# Refining an antibody Fv against an antitoxin-family protein

The target is Antitoxin Xre/MbcA/ParS-like toxin-binding domain-containing protein.

Target sequence: MERKTYERFVEDLKRSATAAGKPIIDPKLFARALSMDLQALAADAHVHRVTLSRAQGTEKLQGFLRDALQVLRVATDINGDFRHALFWFRNEPISTFDYLTPEQLVSEGRTQDLVRYLQSLKAGAAG

Starting heavy (HC) and light (LC) chains, each numbered sequentially: VH: QVQLVQSGAEVKKPGSSVKVSCKASGYTSRGFLISWVRQAPGQGLEYLGYILSFNGYTNYNDKFKGRVTITADKSTSTAYMELSSLRSEDTAVYYCARSSALFFSLYFDVWGQGTMVTVSS VL: DVVMTQSPLSLPVTLGQPASISCRSSQSLVSDYGFSFLYWFQQRPGQSPRRLIYKASNRASGVPDRFSGSGSGTDFTLKISRVEAEDVGVYYCMQKHGNSITFGQGTKLEIK

Computed backbone of the complex, before any changes:
Amino acid sequence: MERKTYERFVEDLKRSATAAGKPIIDPKLFARALSMDLQALAADAHVHRVTLSRAQGTEKLQGFLRDALQVLRVATDINGDFRHALFWFRNEPISTFDYLTPEQLVSEGRTQDLVRYLQSLKAGAAG
Amino acid sequence: QVQLVQSGAEVKKPGSSVKVSCKASGYTSRGFLISWVRQAPGQGLEYLGYILSFNGYTNYNDKFKGRVTITADKSTSTAYMELSSLRSEDTAVYYCARSSALFFSLYFDVWGQGTMVTVSS
Amino acid sequence: DVVMTQSPLSLPVTLGQPASISCRSSQSLVSDYGFSFLYWFQQRPGQSPRRLIYKASNRASGVPDRFSGSGSGTDFTLKISRVEAEDVGVYYCMQKHGNSITFGQGTKLEIK
């Protein structure tokens, strides 16, 4: 159920926006789901706020959105609760990462470090 | 080190309300959810509800029929549980406990000291 | 509502002997990912509860390895391989399935 909830969320994001005729991740729907204001999303992705409406397909923005979704997928697999994964992503500092949140880690380009950490928790004790 | 410190014991009359506080301290006290659990004298544990303090989302045990309200003050890292229309059956020790939103290894991992609420006429 | 039923409710044990506590849920606790939403807690006399086991079989940090959990779905067991004096208290199972959280009735462990 929770994995299907995550997959449906991603489908909805991609169904809502296109660039050059291809589905892209809708940054405004992403921000709404995470209770982020658009300025915070722009800051996280290192883009101008206007990019969120006029150039949604830029690789910098889409790269951030893809990385965030990868982390959310792994987090949902760990606890089986997509809503709690969303809350965790925005809010929970991680001691092994100098008390940075997952959002901050993805913003700083540390997504793969975080994913490896999360995968090690799954391998060691199923979370 | 995370600690949860609750407000002191209360004596209440039937029909009144009680509001118990739970202050979280420690480096990682923000960003976690807070749950409330009670224990009547000589009885087991009973879940009341939780709050996600970031956005105020709450979940309540249906058995309390809208009598419980859980709130949070992010600026003071304090959660509150208010129980209204008190009955003698509500006499209990009320606990808060914190949980990680992701890691089961951190679910209900820290508990407050408990707050005794006595309801008597 | 998920009902959690523990047995026995009272468990007198001789020091150094094993103890076993059963917990049964009225519904399957298996997640879409294969683990079970089952926890065990210990409440020593006069203290707040302390988490022992999460996901049915994983020991929490700082919990001695003489404690172990097993089971899946609806039937779960907490075992103490050798009971020590500090193990006196009440033990609770708890489920968290969806929006529901319920505790078992508790099992009082005493040294005889």

Every structure and binding outcome here is computed rather than measured.

## Step 1

Suppose we introduce HC S100G, LC D32S and LC H97R. What happens to binding?

Result: Predicted binding decreases, so the starting design remains the incumbent, the best so far. Neither design can be placed reliably on the target, leaving no contacts to explain the decline.

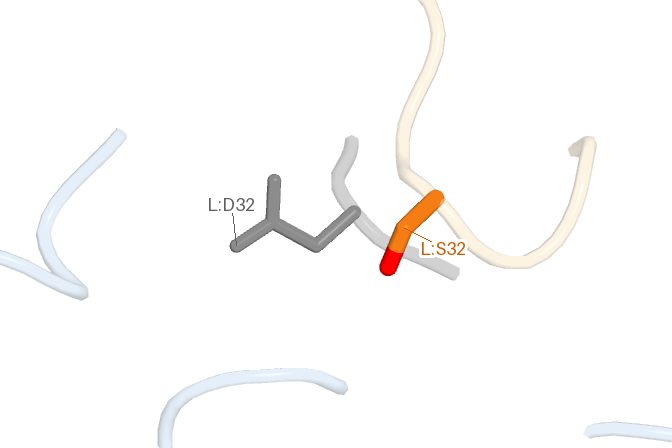
LC D32S, with the old binder overlaid on the new pose and no target residue in range; close-ups show old side chains gray, new ones orange and target residues blue. These views use one predicted model apiece and draw its polar contacts as dashes; the description keeps to bonds found in a majority of the models.

## Step 2

Judge the variant with HC F103Y, LC S31N and LC K96R: does binding drop?

Result: Yes, it is predicted to drop. Each replacement is chemically modest, but the binding geometry remains uncertain and none can be blamed individually.

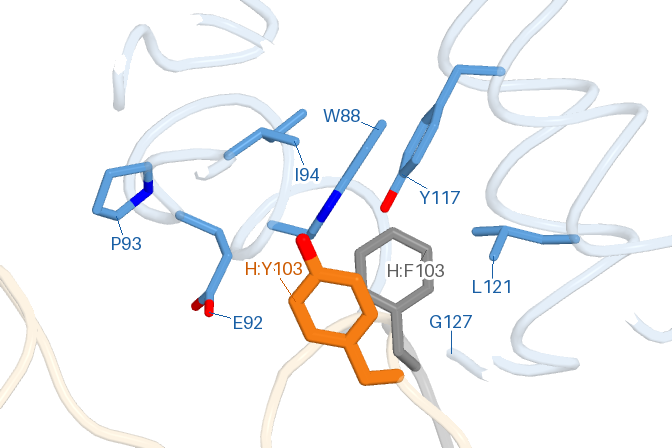
HC F103Y near target Trp88, Ile94, Tyr117 and Leu121.

## Step 3

How would binding shift if the binder took on HC F32Y, LC Y33W and LC N58Y?

Result: The prediction is that it would weaken. All three install larger, aromatic side chains, yet no dependable interface emerges to interpret.

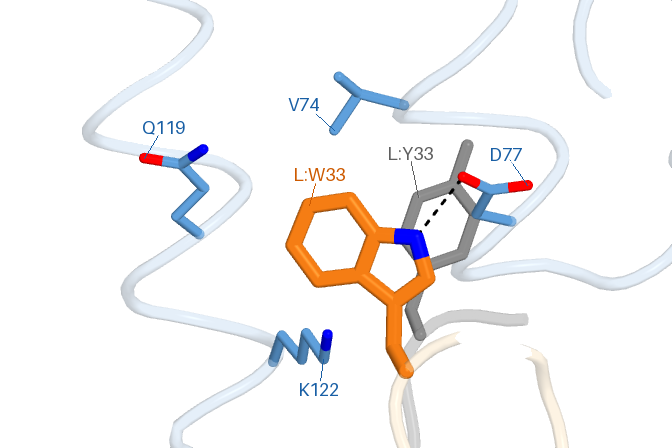
LC Y33W near target Val74, Asp77, Gln119 and Lys122, with the old binder overlaid on the new pose.

## Step 4

Do HC T58A, LC S31N and LC N99S leave the target bound more firmly than the incumbent does?

Result: Yes, more firmly in the model, and all three carry forward. A credible pose now appears. LC Asn31 grazes target Asp77 and Ile78, LC Ser99 brushes target Glu2 and Asp81, and HC Ala58 makes no consistent contact. Such faint contacts do not reveal which replacement helps, or why.

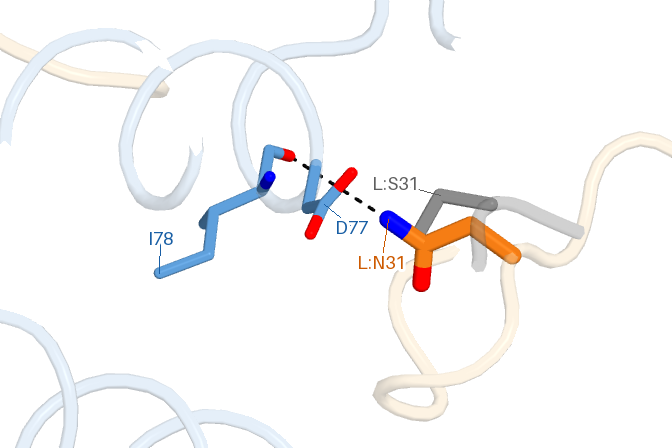
LC S31N near target Asp77 and Ile78, with the old binder overlaid on the new pose.

## Step 5

Suppose we introduce HC F103Y alone. What happens to binding?

Result: Predicted binding stays about level, and the incumbent stands. HC Phe103, in CDR-H3, nestles against target Ala75, Ile78, Trp88, Leu118 and Leu121, whereas tyrosine keeps no stable contact. Meanwhile HC Phe104 picks up target Trp88, and LC Tyr33 trades packing against target Ile78 for a hydrogen bond to target Asp77. These adjustments may offset the loss.

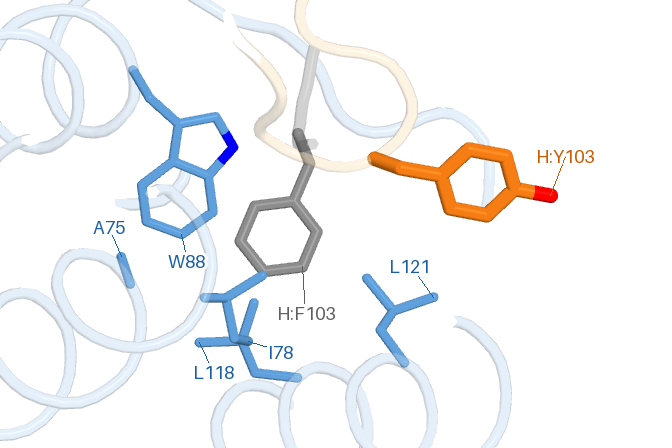
HC F103Y near target Ala75, Ile78, Trp88, Leu118 and Leu121.

## Step 6

Judge the variant with HC A101Y, LC N31D and LC K96R: does binding drop?

Result: Yes, predicted binding drops sharply. In the incumbent, HC Ala101 rests against target Phe87, Trp88 and Glu92, LC Asn31 skims target Asp77 and Ile78, and LC Lys96 forms a salt bridge with target Asp81. The variant has no reliable placement. Crowding by tyrosine or repulsion between aspartates could contribute, but the effects cannot be separated.

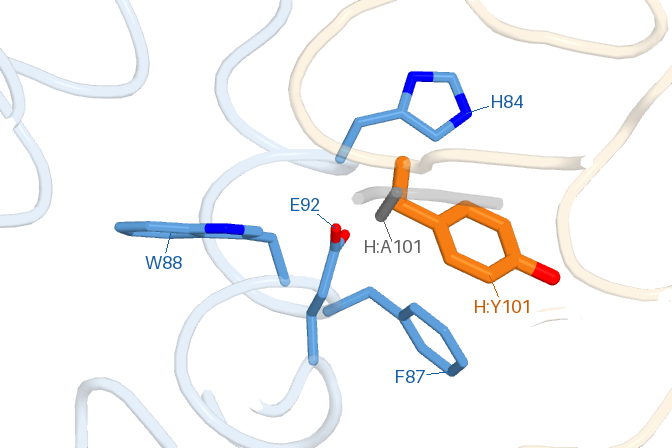
HC A101Y near target His84, Phe87, Trp88 and Glu92.

## Step 7

How would binding shift with HC A101F alone?

Result: It would be expected to weaken. Alanine fits against target Phe87, Trp88 and Glu92, while phenylalanine leaves the pose uncertain. Consistent with step 6, this site probably has room for a methyl group but not an aromatic ring.

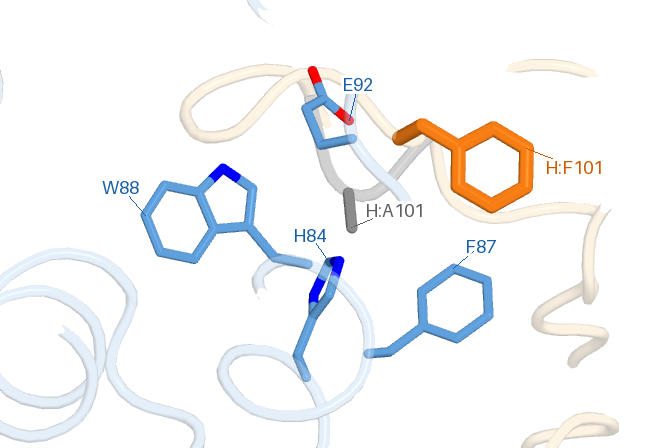
HC A101F near target His84, Phe87, Trp88 and Glu92.

## Step 8

Do HC S29T, HC F104Y and LC F35M give a firmer hold than the incumbent's?

Result: No, the modelled hold is about as firm, and none is kept. HC Thr29 meets target Pro93, where serine had no lasting contact, but HC Tyr104 loses phenylalanine's packing against target Ile78 and Leu121. LC Met35, hydrophobic like its predecessor, still lies against target Ile78 and Lys122. Gain and loss may cancel.

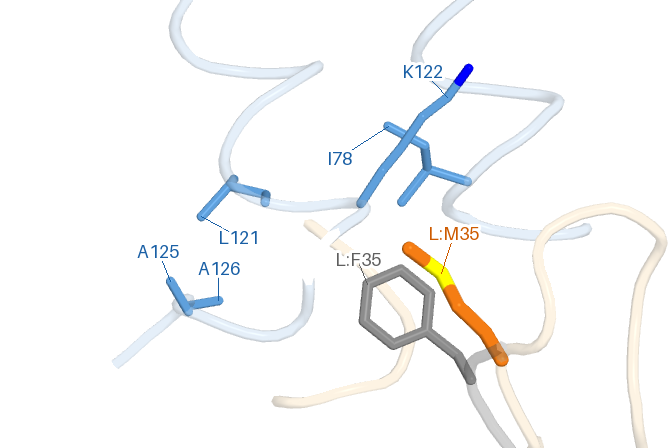
LC F35M near target Ile78, Leu121 and Lys122.

## Step 9

Suppose we introduce LC D32S by itself. What happens to binding?

Result: Predicted binding increases, making this the incumbent. The aspartate in CDR-L1 had no persistent contact, while serine lightly touches target Asp77. Removing a negative charge beside that acidic residue plausibly eases repulsion.

Elsewhere, hydrogen bonds form between the HC Gly31 backbone and target Asn91, and between HC Tyr50 and target Asp81. LC Lys96 exchanges its salt bridge for a hydrogen bond to the backbone of target Asn79. The same replacement appeared in step 1, so companions or background can mask a useful change.

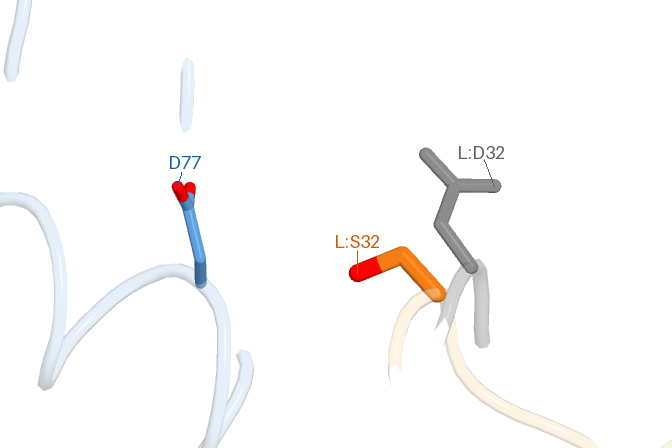
LC D32S near target Asp77.

## Step 10

Judge the HC R30L variant: does binding drop?

Result: No, computed binding climbs, and the replacement is kept. The arginine in CDR-H1 only skirted target Arg90, Asn91 and Glu103, and leucine merely grazes target Phe87, but the binder repositions. HC Tyr27 now packs against target Tyr99 and HC Phe32 against target Glu92, while HC Tyr50 moves its hydrogen bond from target Asp81 to His84. The backbones of HC Gly31 and HC Phe54 lose their bonds to target Asn91 and Ser35, respectively. The benefit probably comes from this overall rearrangement more than from leucine's own contact.

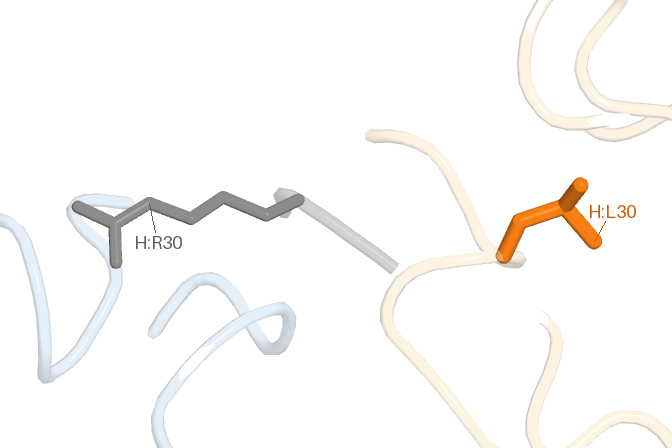
HC R30L, with the old binder overlaid on the new pose and no target residue close enough to draw.

## Step 11

How would binding shift if this incumbent took on HC F103Y?

Result: It would likely weaken, by the prediction. HC Phe103 now contacts target Trp88, Ile94, Tyr117, Leu118 and Leu121. Tyrosine adds a hydrogen bond to target Trp88 but packs against only that residue and target Leu121. A hydroxyl seems to offer this largely nonpolar patch no net benefit, and the neutral step 5 suggests its cost depends on whether neighbours compensate.

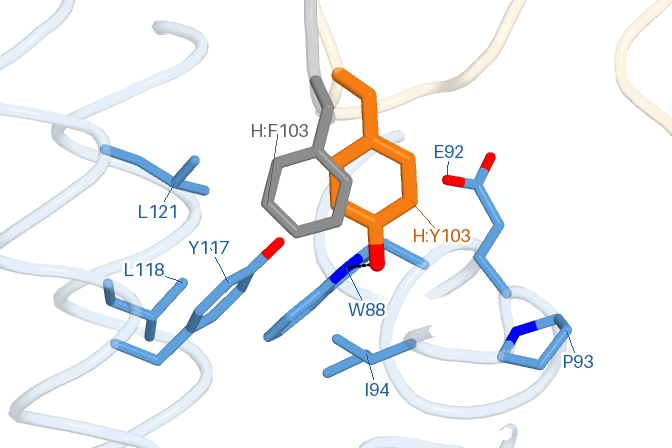
HC F103Y near target Trp88, Ile94, Tyr117, Leu118 and Leu121.

## Step 12

Does HC F54S leave the target bound more firmly than the incumbent does?

Result: No, about as firmly in the model, so phenylalanine stays. Its ring, in CDR-H2, leans on target Phe87 and Asn91. Serine retains the first contact and hydrogen-bonds to the second residue, perhaps making up for its smaller surface.

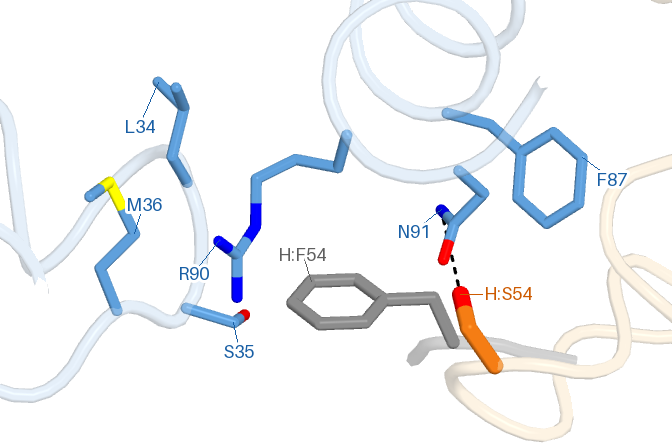
HC F54S near target Ser35, Phe87, Arg90 and Asn91.

## Step 13

Suppose we introduce HC Y50N. What happens to binding?

Result: Predicted binding decreases greatly. HC Tyr50 both packs against and hydrogen-bonds to target His84, and with asparagine no trustworthy pose remains. Asparagine can form hydrogen bonds too, but probably lacks the reach and flat surface needed here.

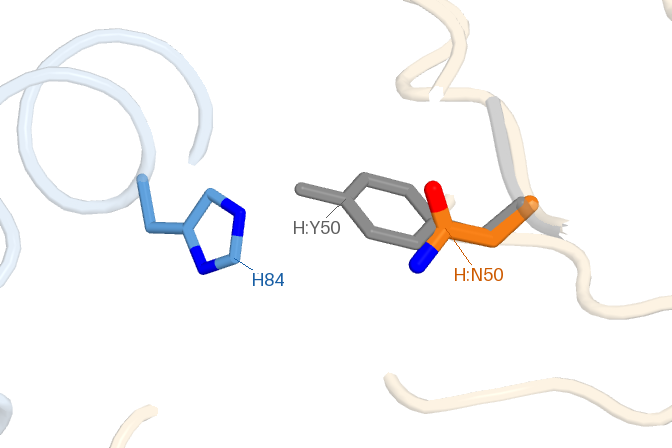
HC Y50N near target His84, with the variant overlaid on the earlier design's pose.

## Step 14

Judge the HC S53R variant: does binding drop?

Result: Yes, computed binding drops steeply. HC Ser53 only just reaches target Phe87, yet the arginine variant cannot be placed with confidence. That faint contact does not explain so large a loss; a long, charged side chain may disturb CDR-H2.

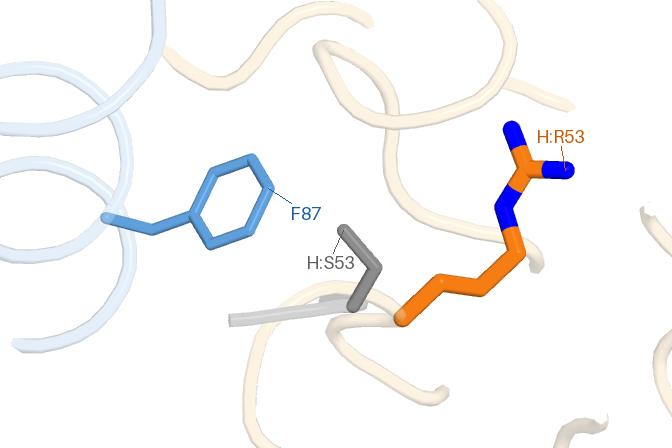
HC S53R near target Phe87.

## Step 15

How would binding shift if the binder took on HC F104H?

Result: Predicted binding would hardly shift, and the incumbent stays. HC Phe104 has only glancing contact with target Ile78 and Gly127. Histidine settles against target Gly127, with a hydrogen bond between their backbones. The position appears peripheral and fairly tolerant.

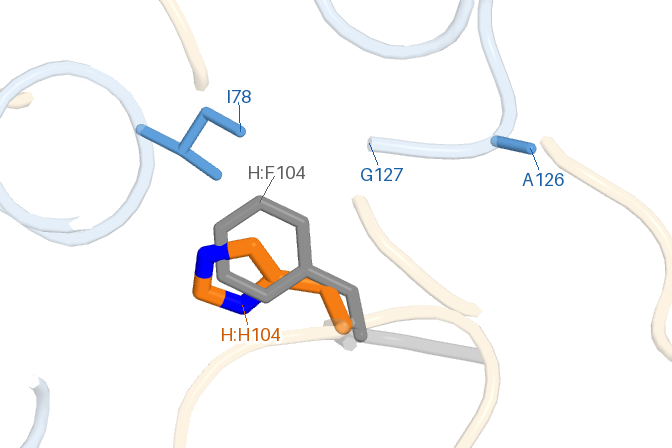
HC F104H near target Ile78, Ala126 and Gly127.

## Step 16

Does HC L102F give a firmer hold than the incumbent's?

Result: No, the predicted hold is far weaker. HC Leu102 tucks against target Ala75, Ile78, Asn79 and Trp88. With phenylalanine the binder moves, and the ring only brushes target Trp88 and Glu92. Both side chains are hydrophobic, so size and shape probably make the difference.

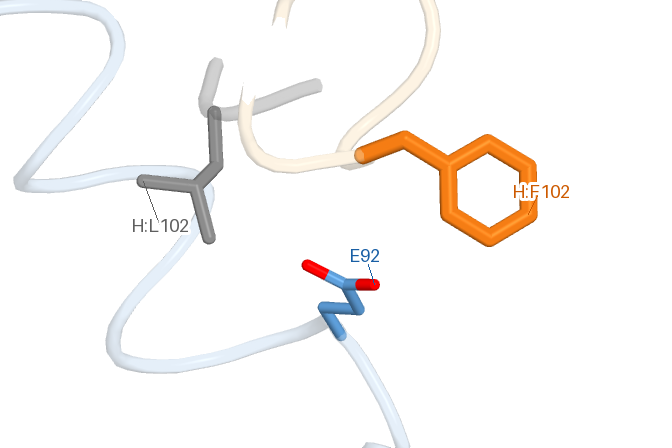
HC L102F near target Glu92, with the old binder overlaid on the new pose.

## What the predictions favor

The best design comes from step 10 and carries HC R30L, HC T58A, LC S31N, LC D32S and LC N99S. It is predicted to bind far better than the start, with moderate confidence in its interface.

Final sequences: VH: QVQLVQSGAEVKKPGSSVKVSCKASGYTSLGFLISWVRQAPGQGLEYLGYILSFNGYANYNDKFKGRVTITADKSTSTAYMELSSLRSEDTAVYYCARSSALFFSLYFDVWGQGTMVTVSS VL: DVVMTQSPLSLPVTLGQPASISCRSSQSLVNSYGFSFLYWFQQRPGQSPRRLIYKASNRASGVPDRFSGSGSGTDFTLKISRVEAEDVGVYYCMQKHGSSITFGQGTKLEIK

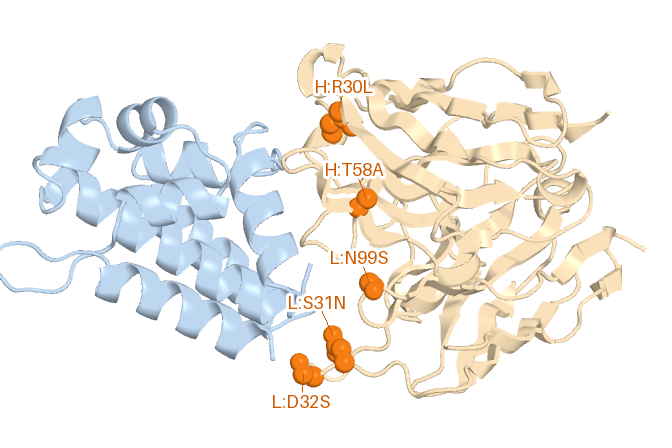
The final complex, with the target pale blue, the binder pale orange and side chains that differ from the start as orange spheres.

The predictions favor a closely fitted, hydrophobic CDR-H3 around target Trp88: small alanine at HC 101, branched leucine at HC 102 and phenylalanine at HC 103. Hydrogen bonds accompany this core, from HC Ser100 to target Glu92 and from the HC Ala101 backbone to target Asn79 and Glu92.

Alongside, they favor tyrosine at HC 50, offering target His84 both a ring and a hydrogen bond. HC Leu33, Leu52, Phe54 and Tyr57 together cover target Arg83, His84, Phe87 and Asn91. Aromatic HC Tyr27 meets target Tyr99, and HC Phe32 meets target Glu92 and Pro93. LC Tyr33 engages target Asp77 and Ile78, with neutral serine preferred to aspartate next door at LC 32.

HC 54 and HC 104 tolerate some change. The predictions advise against aromatic bulk at HC 101 or 102, a hydroxyl on HC Phe103, shortening HC Tyr50 to asparagine, and arginine at HC 53.